Reading a nanobody interface on a GyrI-like domain

The target is a GyrI-like small molecule binding domain-containing protein from Bacillota, possibly represented here by just one domain. Its site combines a helical face rich in aromatic and aliphatic side chains with a nearby loop, and is bordered by lysines and arginines. Every structure and outcome here is a computed prediction, and no binding has been measured.

Target sequence: MKVEWRKQEKEFYIASKKGALLEIPTYQYLLIAGQGDPNGEGFGQAVQALYSFSYGIKMGLKKRTLPEANDYTVFPLEGIWTTTNARAVTEVLDKNDLQYQIMIRQPDFVTAAYVAEIRQEKSGTPLIDQVQFTTLTDGLAYQMLHIGPYDEEAATFQKMEANLAEQGLKKRLLAGYHHREIYLSDPRRTAPEKMKTTLRLFVESQ

Starting nanobody: QVQLQESGGGLVQAGGSLRLSCAASGNTDDFFPDGWYRQAPGKEREFVAAIIYGDGTLYADSVKGRFTISRDNAKNTVYLQMNSLKPEDTAVYYCASGGEEYWGQGTQVTVSS

Co-folded model of the target and the binder:
Amino acid sequence: MKVEWRKQEKEFYIASKKGALLEIPTYQYLLIAGQGDPNGEGFGQAVQALYSFSYGIKMGLKKRTLPEANDYTVFPLEGIWTTTNARAVTEVLDKNDLQYQIMIRQPDFVTAAYVAEIRQEKSGTPLIDQVQFTTLTDGLAYQMLHIGPYDEEAATFQKMEANLAEQGLKKRLLAGYHHREIYLSDPRRTAPEKMKTTLRLFVESQ
Amino acid sequence: QVQLQESGGGLVQAGGSLRLSCAASGNTDDFFPDGWYRQAPGKEREFVAAIIYGDGTLYADSVKGRFTISRDNAKNTVYLQMNSLKPEDTAVYYCASGGEEYWGQGTQVTVSS
């Protein structure tokens, strides 16, 4: 049976426009940390490394194991975001102050040993040695679908925060990071007004 | 629902070139062809090329430097330019959406020595 996140885990990945409170389980990720403007060359190289690794894992598993047990759709690109300048967060965002961890989830049957094998096969890929294989648990979270360009996310976050206040919830940091984004559209293909991004805030009871 | 239609396959001599096209129709806002795969007789389907987030590209080692994936967003079409073709490139070539939820019917490429 093929693991298809868009069908089998839709509620975790494709958020509603109204917003929803969810308990997000522990997932394992290929993950790479970075800093600075996501429009810069470094971000693109990090994305390339994650996808090269992820496709390597997927295609190698199909060759080495029972195909049905280990077939899956590559998970979407995700990022968790914060800034190095906490006092500038509310005033003017300098993209050079952004810190991120971008990641692609790996299904539970991908092991650390297998990841190490694929890393060796991908040793010539830039930044491949900086890609970590690790787990993260978002826990109690509130997420909402953002339709539109990334630069308009502030309005969606304001709506989410108002909804949290109505429910007696407050934002929580995840290892110092403010929020998760799940990229359902590629900005190089999808017109800005049609782009879809799941925005996720980590939350707790007030 | 998306429908994918490949075209451009055929018979070519070693060293020659072909250009494959994959046009999508239906719900192309959520599903877009972004990958090429191939299957030779008696073998499993294998990855050839993909366009990834941010317009990056990935290639199987066996085709790097010879094949180029590209797209025309206005036509909802992905292309595979295949140069310096070898007999071992002989296969049915399939395009797929990014989630591999939709596949074309395939187009035969045969490279004669």

Numbering runs sequentially along each chain, without an antibody scheme. At the start, binder CDR2 lies against the target's helical face around Y51 and Y55 and its loop around D186. CDR1 reaches target R189, K194 and K196, and CDR3 meets target K2 and K58. All mutations are in the binder, and each variant is built on and compared with the incumbent, the best design so far.

What happens with A50G and Y53F, both in CDR2?

Prediction: The variant ranks far worse. Glycine removes the methyl group that rested on target Y55. Phenylalanine keeps the ring's contacts with target V47, Y51, L77, Y183, D186 and P187, but cannot make the hydrogen bond to target Y150. Either loss could matter.

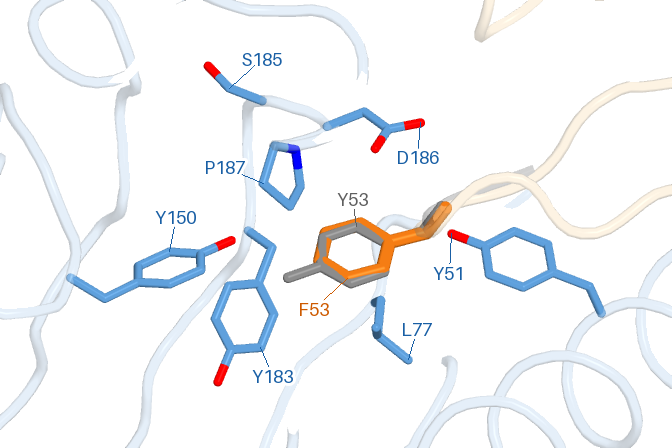
Y53F near target Y51, Y150 and Y183, with the old side chain gray, the new one orange and target residues blue. These views use one predicted model apiece and draw its polar contacts as dashes; the text counts only contacts that most of the models share.

How do F32Y in CDR1 and I52F and Y53S in CDR2 fare?

Prediction: A much weaker binder is expected, and it cannot be placed reliably. Previously, binder F32 touched target R189, and I52 touched target Q48 and Y51. Serine would leave the ring's pocket at 53 largely empty, a plausible cause among several.

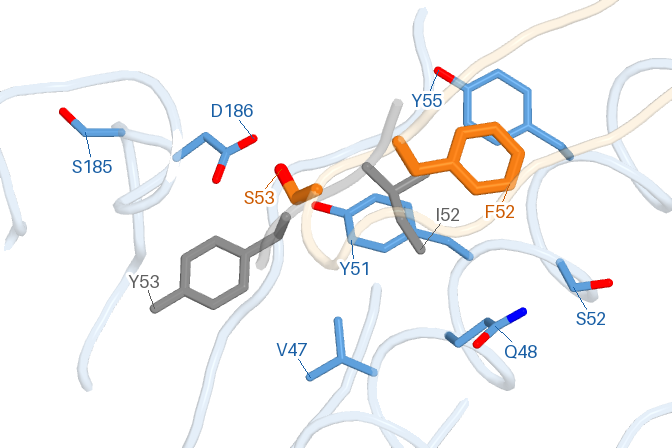
Y53S and I52F near target V47, Q48, Y51 and D186.

What about G54L alone, in CDR2?

Prediction: It ranks better and becomes the incumbent. The backbone hydrogen bond to target D186 survives, while leucine adds contact with target F43 and P187. Covering this nonpolar patch apparently outweighs a lost salt bridge between binder R71 and target D186.

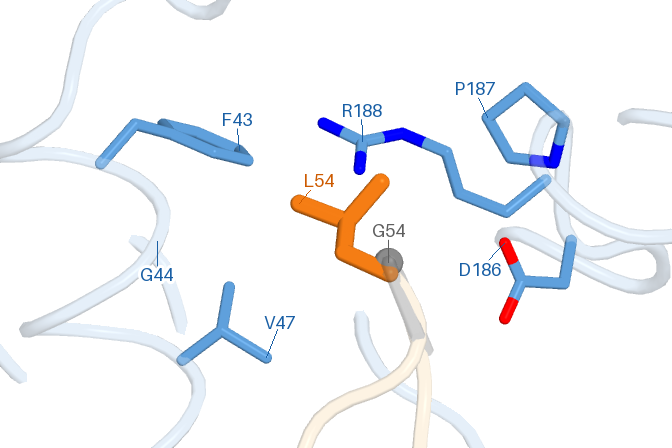
G54L near target F43, D186 and P187.

How does the design respond to A50L and L54Y?

Prediction: This pair ranks worse. Leucine at 50 still meets target Y55, and tyrosine extends the contacts at 54 to target G44, R188 and the backbone of P38. However, binder F47 leaves target Y55, and binder D29 loses its salt bridge to target K194. The extra bulk may unsettle the fit.

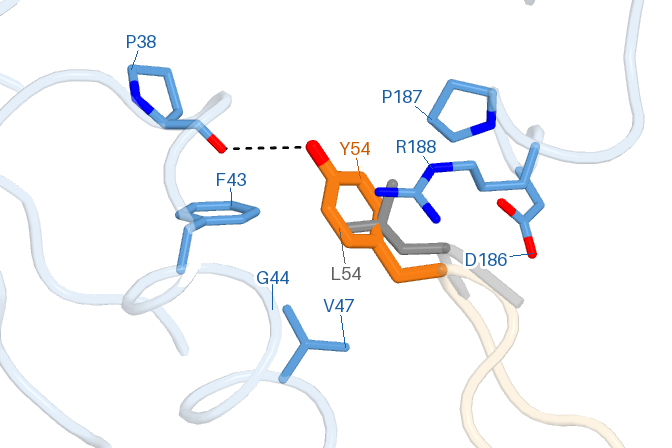
L54Y near target P38, F43, P187 and R188.

What follows from D34E in CDR1 together with Y53F?

Prediction: The variant is expected to be a stronger binder, and both mutations are kept. Aspartate at 34 had no lasting partner, whereas the longer glutamate forms a salt bridge with target R189. Binder F32 moves from that arginine to target L184, S185 and D186. F53 retains the ring contacts, so the hydrogen bond to target Y150 seems dispensable here, which casts suspicion on A50G in the earlier pair.

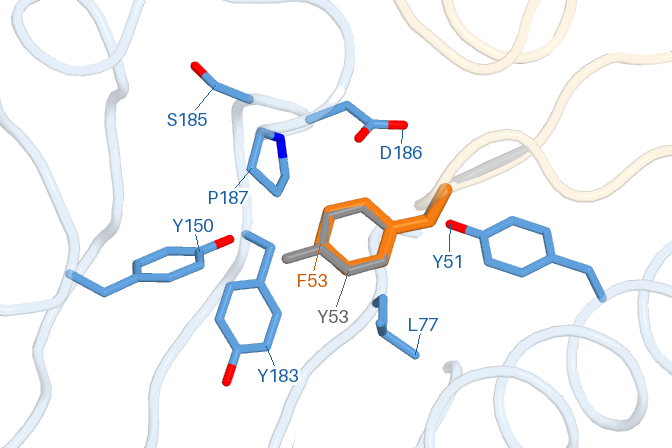
Y53F beside target Y51, L77, Y150 and Y183.

What does F53K do by itself?

Prediction: It ranks far worse, with no dependable binding geometry. Lysine replaces the ring nestled among target V47, Y51, L77 and Y183. Burying a charge in such nonpolar surroundings is probably costly.

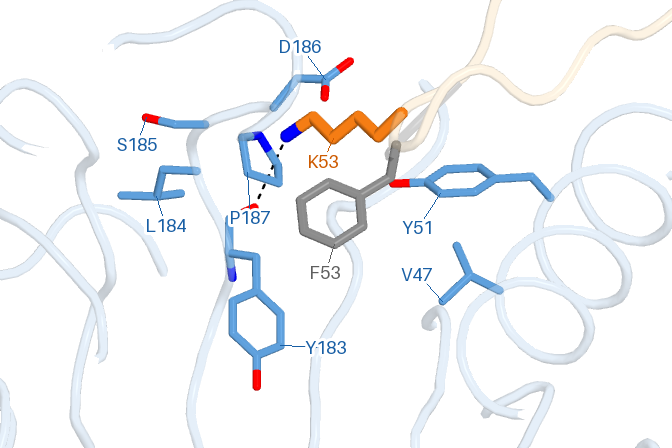
F53K near target V47, Y51 and Y183.

And F31Q in CDR1, F53A, and E100K in CDR3?

Prediction: Much weaker binding is expected, and the pose is uncertain. Alanine removes the pocket's ring, and lysine reverses the charge that paired with target K58. Binder F31 had bonded to target R189 through its backbone, so that mutation is harder to judge.

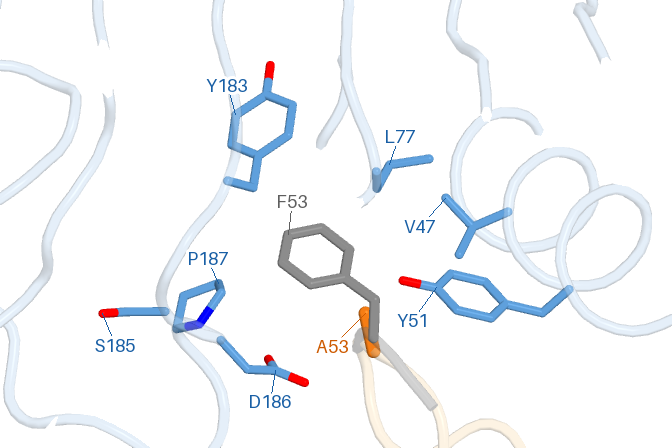
F53A near target Y51, L77 and Y183, with the variant laid onto the earlier design's pose.

Where do L54T and L58S in CDR2, with G99D in CDR3, lead?

Prediction: They rank far worse, and the pose shifts. Threonine touches target V47 but gives up F43, P187 and the bond to D186. Serine loses leucine's hold on target Y51, S52 and Y55. Binder D99 gains a backbone hydrogen bond to target K2, which seems small compensation for the lost nonpolar contact.

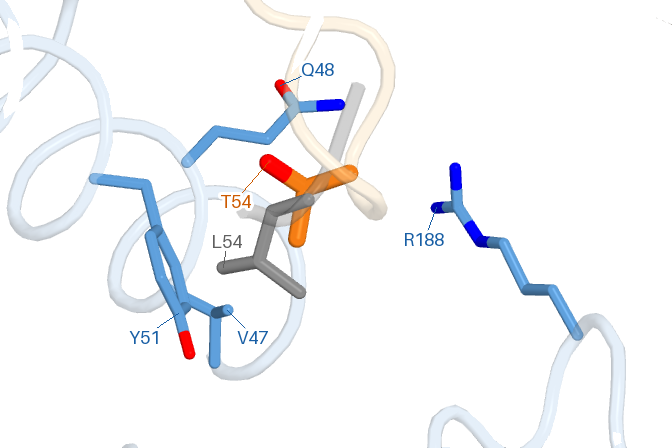
L54T near target V47, Q48 and R188, with the old binder laid onto the new pose.

What comes of P33V in CDR1 with F53H?

Prediction: The ranking is far worse. Valine adds target Y55 to proline's contact with Y51, but binder F47 and A50 both come away from target Y55. Histidine loses target Y183 and P187, suggesting that a smaller, more polar ring suits this pocket poorly.

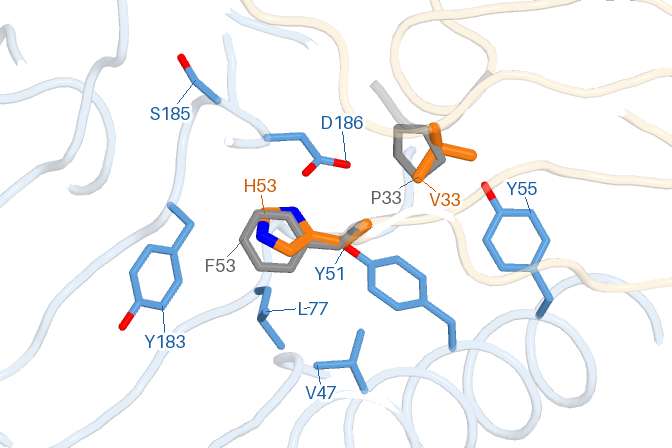
F53H and P33V near target Y51, Y55 and Y183.

How about F32I, P33E and G99D?

Prediction: This combination ranks better and is carried forward whole. Isoleucine preserves the contacts with target L184, S185 and D186. Glutamate at 33 stays against target Y51 and adds a hydrogen bond to Y55. Where glycine only grazed the target, D99 makes a backbone hydrogen bond to target K2, and binder E100 gains a salt bridge to that lysine. Added acids plausibly suit this basic border, though no mutation can be credited alone.

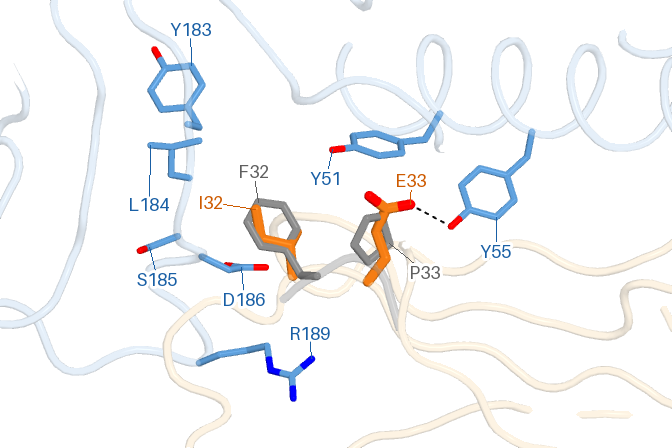
F32I and P33E near target Y51, Y55, L184 and S185.

What is the effect of E34P, L54V and D99N?

Prediction: The result is expected to be a much weaker binder. Proline forfeits the salt bridge to target R189. Valine touches target R188 but no longer reaches F43 or P187. Asparagine keeps the backbone bond to target K2, so the other mutations are likelier causes.

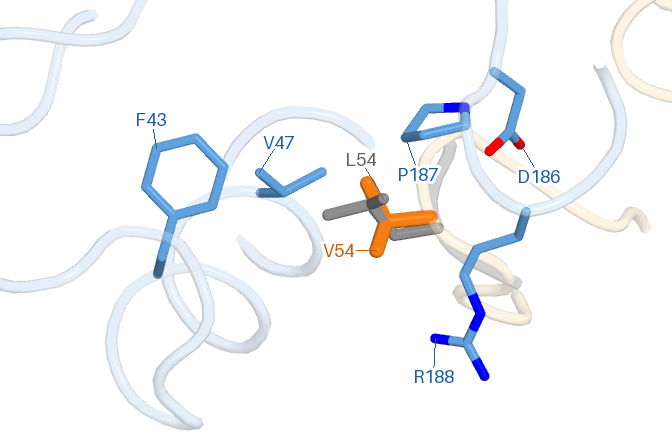
L54V near target F43, P187 and R188.

How do D30G and E33G in CDR1 perform with E100L?

Prediction: They rank worse. The glycines surrender the salt bridge to target K196 and the hydrogen bond to target Y55. Leucine lies against target K58 and V74, but cannot replace glutamate's salt bridges to target K2, K58 and K62. Lost charge pairing is a reasonable explanation.

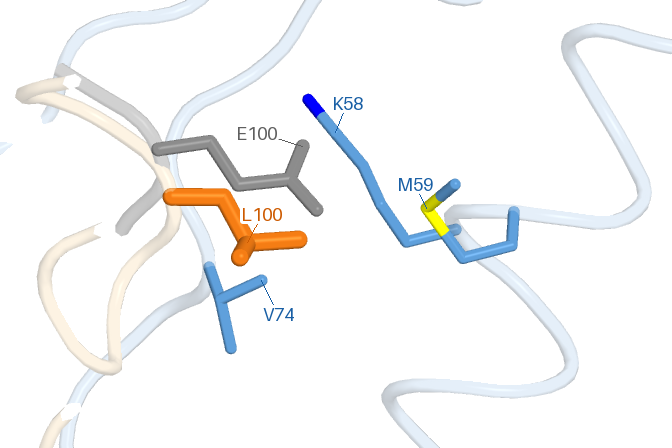
E100L near target K58, M59 and V74, with the old binder laid onto the new pose.

What if D29F in CDR1 joins L54T and L58R?

Prediction: The variant ranks far worse and finds no convincing placement. Phenylalanine cannot pair with target K194 as aspartate did. The other mutations put polar side chains where leucines covered target F43 and Y55, so each could contribute.

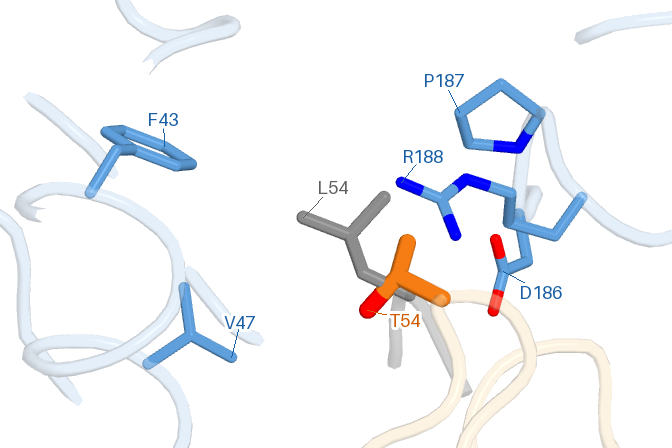
L54T near target F43 and P187, with the variant laid onto the earlier design's pose.

What does I32V do alone?

Prediction: It ranks about the same, and the incumbent stays. Valine keeps target S185 but lets go of L184 and D186, while binder D29 and N73 gain contacts nearby. This position appears to tolerate some trimming.

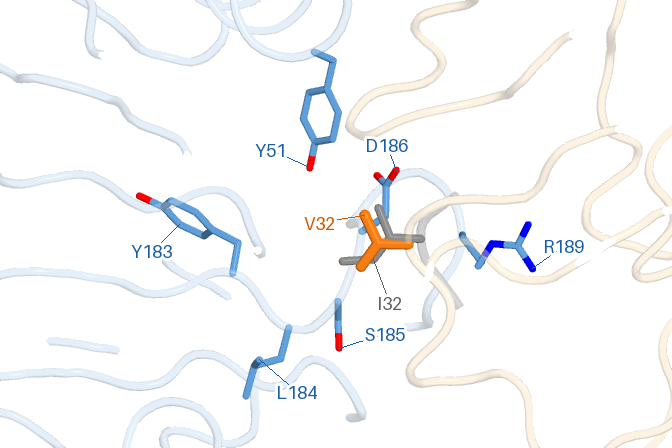
I32V near target L184, S185 and D186.

What do D29N and L54F bring?

Prediction: Binding is expected to be much weaker. Asparagine retains the backbone bond to target T190 but loses the salt bridge to K194. Phenylalanine adds target G44 and R188 to leucine's contacts, while binder A50 leaves target Y55. As with tyrosine, broader contact at 54 does not ensure a better design.

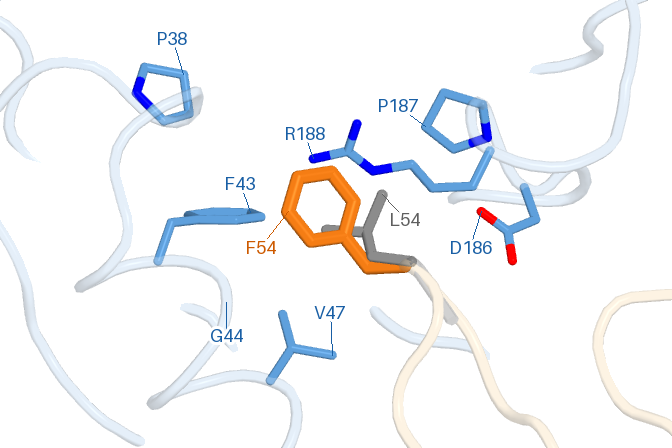
L54F near target F43, G44, P187 and R188.

How does F31I combine with I52A?

Prediction: Together they rank far worse. Isoleucine at 31 still contacts target R189. Alanine keeps target Y51 but loses Q48, and binder A50 slips off target Y55. Looser CDR2 packing may be responsible, despite new salt bridges elsewhere.

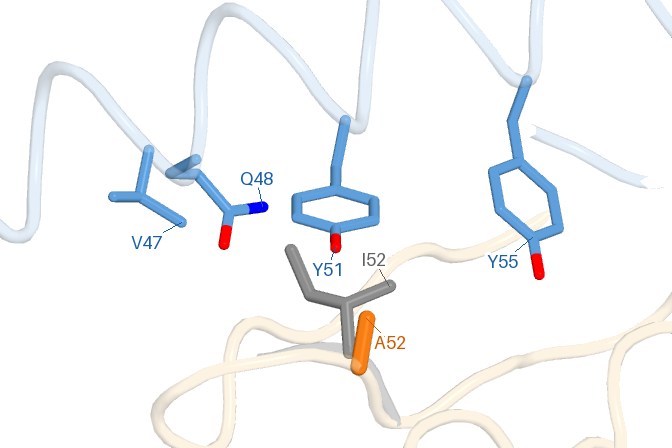
I52A near target Q48, Y51 and Y55.

What about D30R, with G98V and D99S in CDR3?

Prediction: A weaker binder is expected. Arginine trades the salt bridge to target K196 for a position near the like-charged target R6, which is probably unfavorable. Valine finds no stable contact where glycine brushed target T73, and serine loses the backbone bond to target K2.

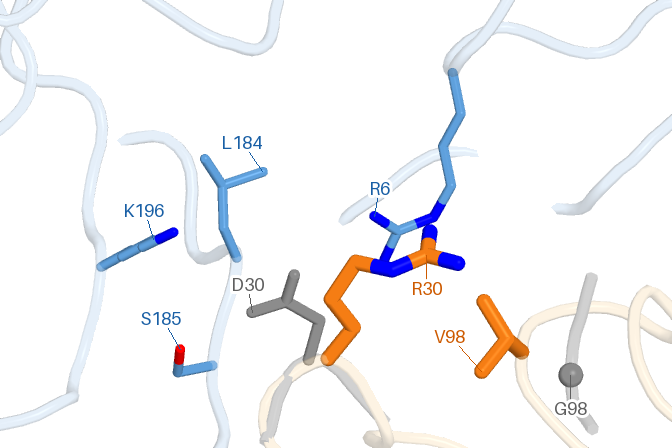
D30R and G98V, shown with target R6, L184 and K196.

The best design overall carries F32I, P33E, D34E, Y53F, G54L and G99D. It ranks far better than the start, and its interface is predicted with confidence.

Final sequence: QVQLQESGGGLVQAGGSLRLSCAASGNTDDFIEEGWYRQAPGKEREFVAAIIFLDGTLYADSVKGRFTISRDNAKNTVYLQMNSLKPEDTAVYYCASGDEEYWGQGTQVTVSS

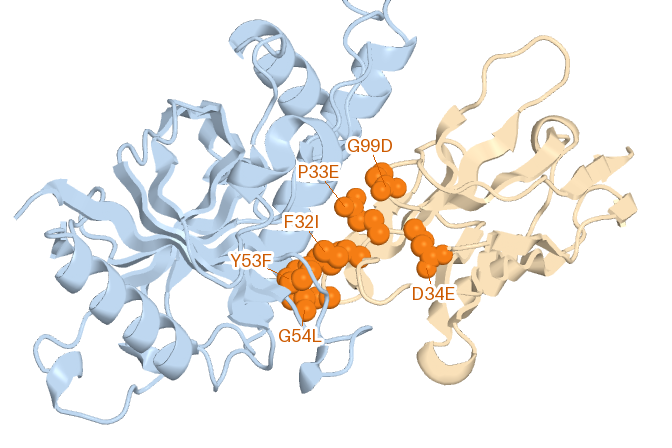
The whole final complex, with the target pale blue, the binder pale orange and side chains that differ from the start as orange spheres.

What, then, does this target want? The predictions favor a nonpolar CDR2 core, with phenylalanine or tyrosine at binder 53 in the pocket by target Y51 and Y183, and leucine at 54 over target F43 and P187. These positions have the most direct evidence. Combined mutations also support keeping binder A50, I52 and L58 against the helical face, while position 32 accepts isoleucine or valine.

Around that core, the predictions favor acids: binder D29, D30, E34 and E100 facing target K194, K196, R189 and K58 respectively, with binder E33 bonding to target Y55 and binder D99 near target K2. They disfavor lysine at 53 and, less certainly because other mutations came along, small or polar residues there, aromatic or shorter side chains at 54, a trimmed core, and neutralizing or reversing the acids that meet the basic border.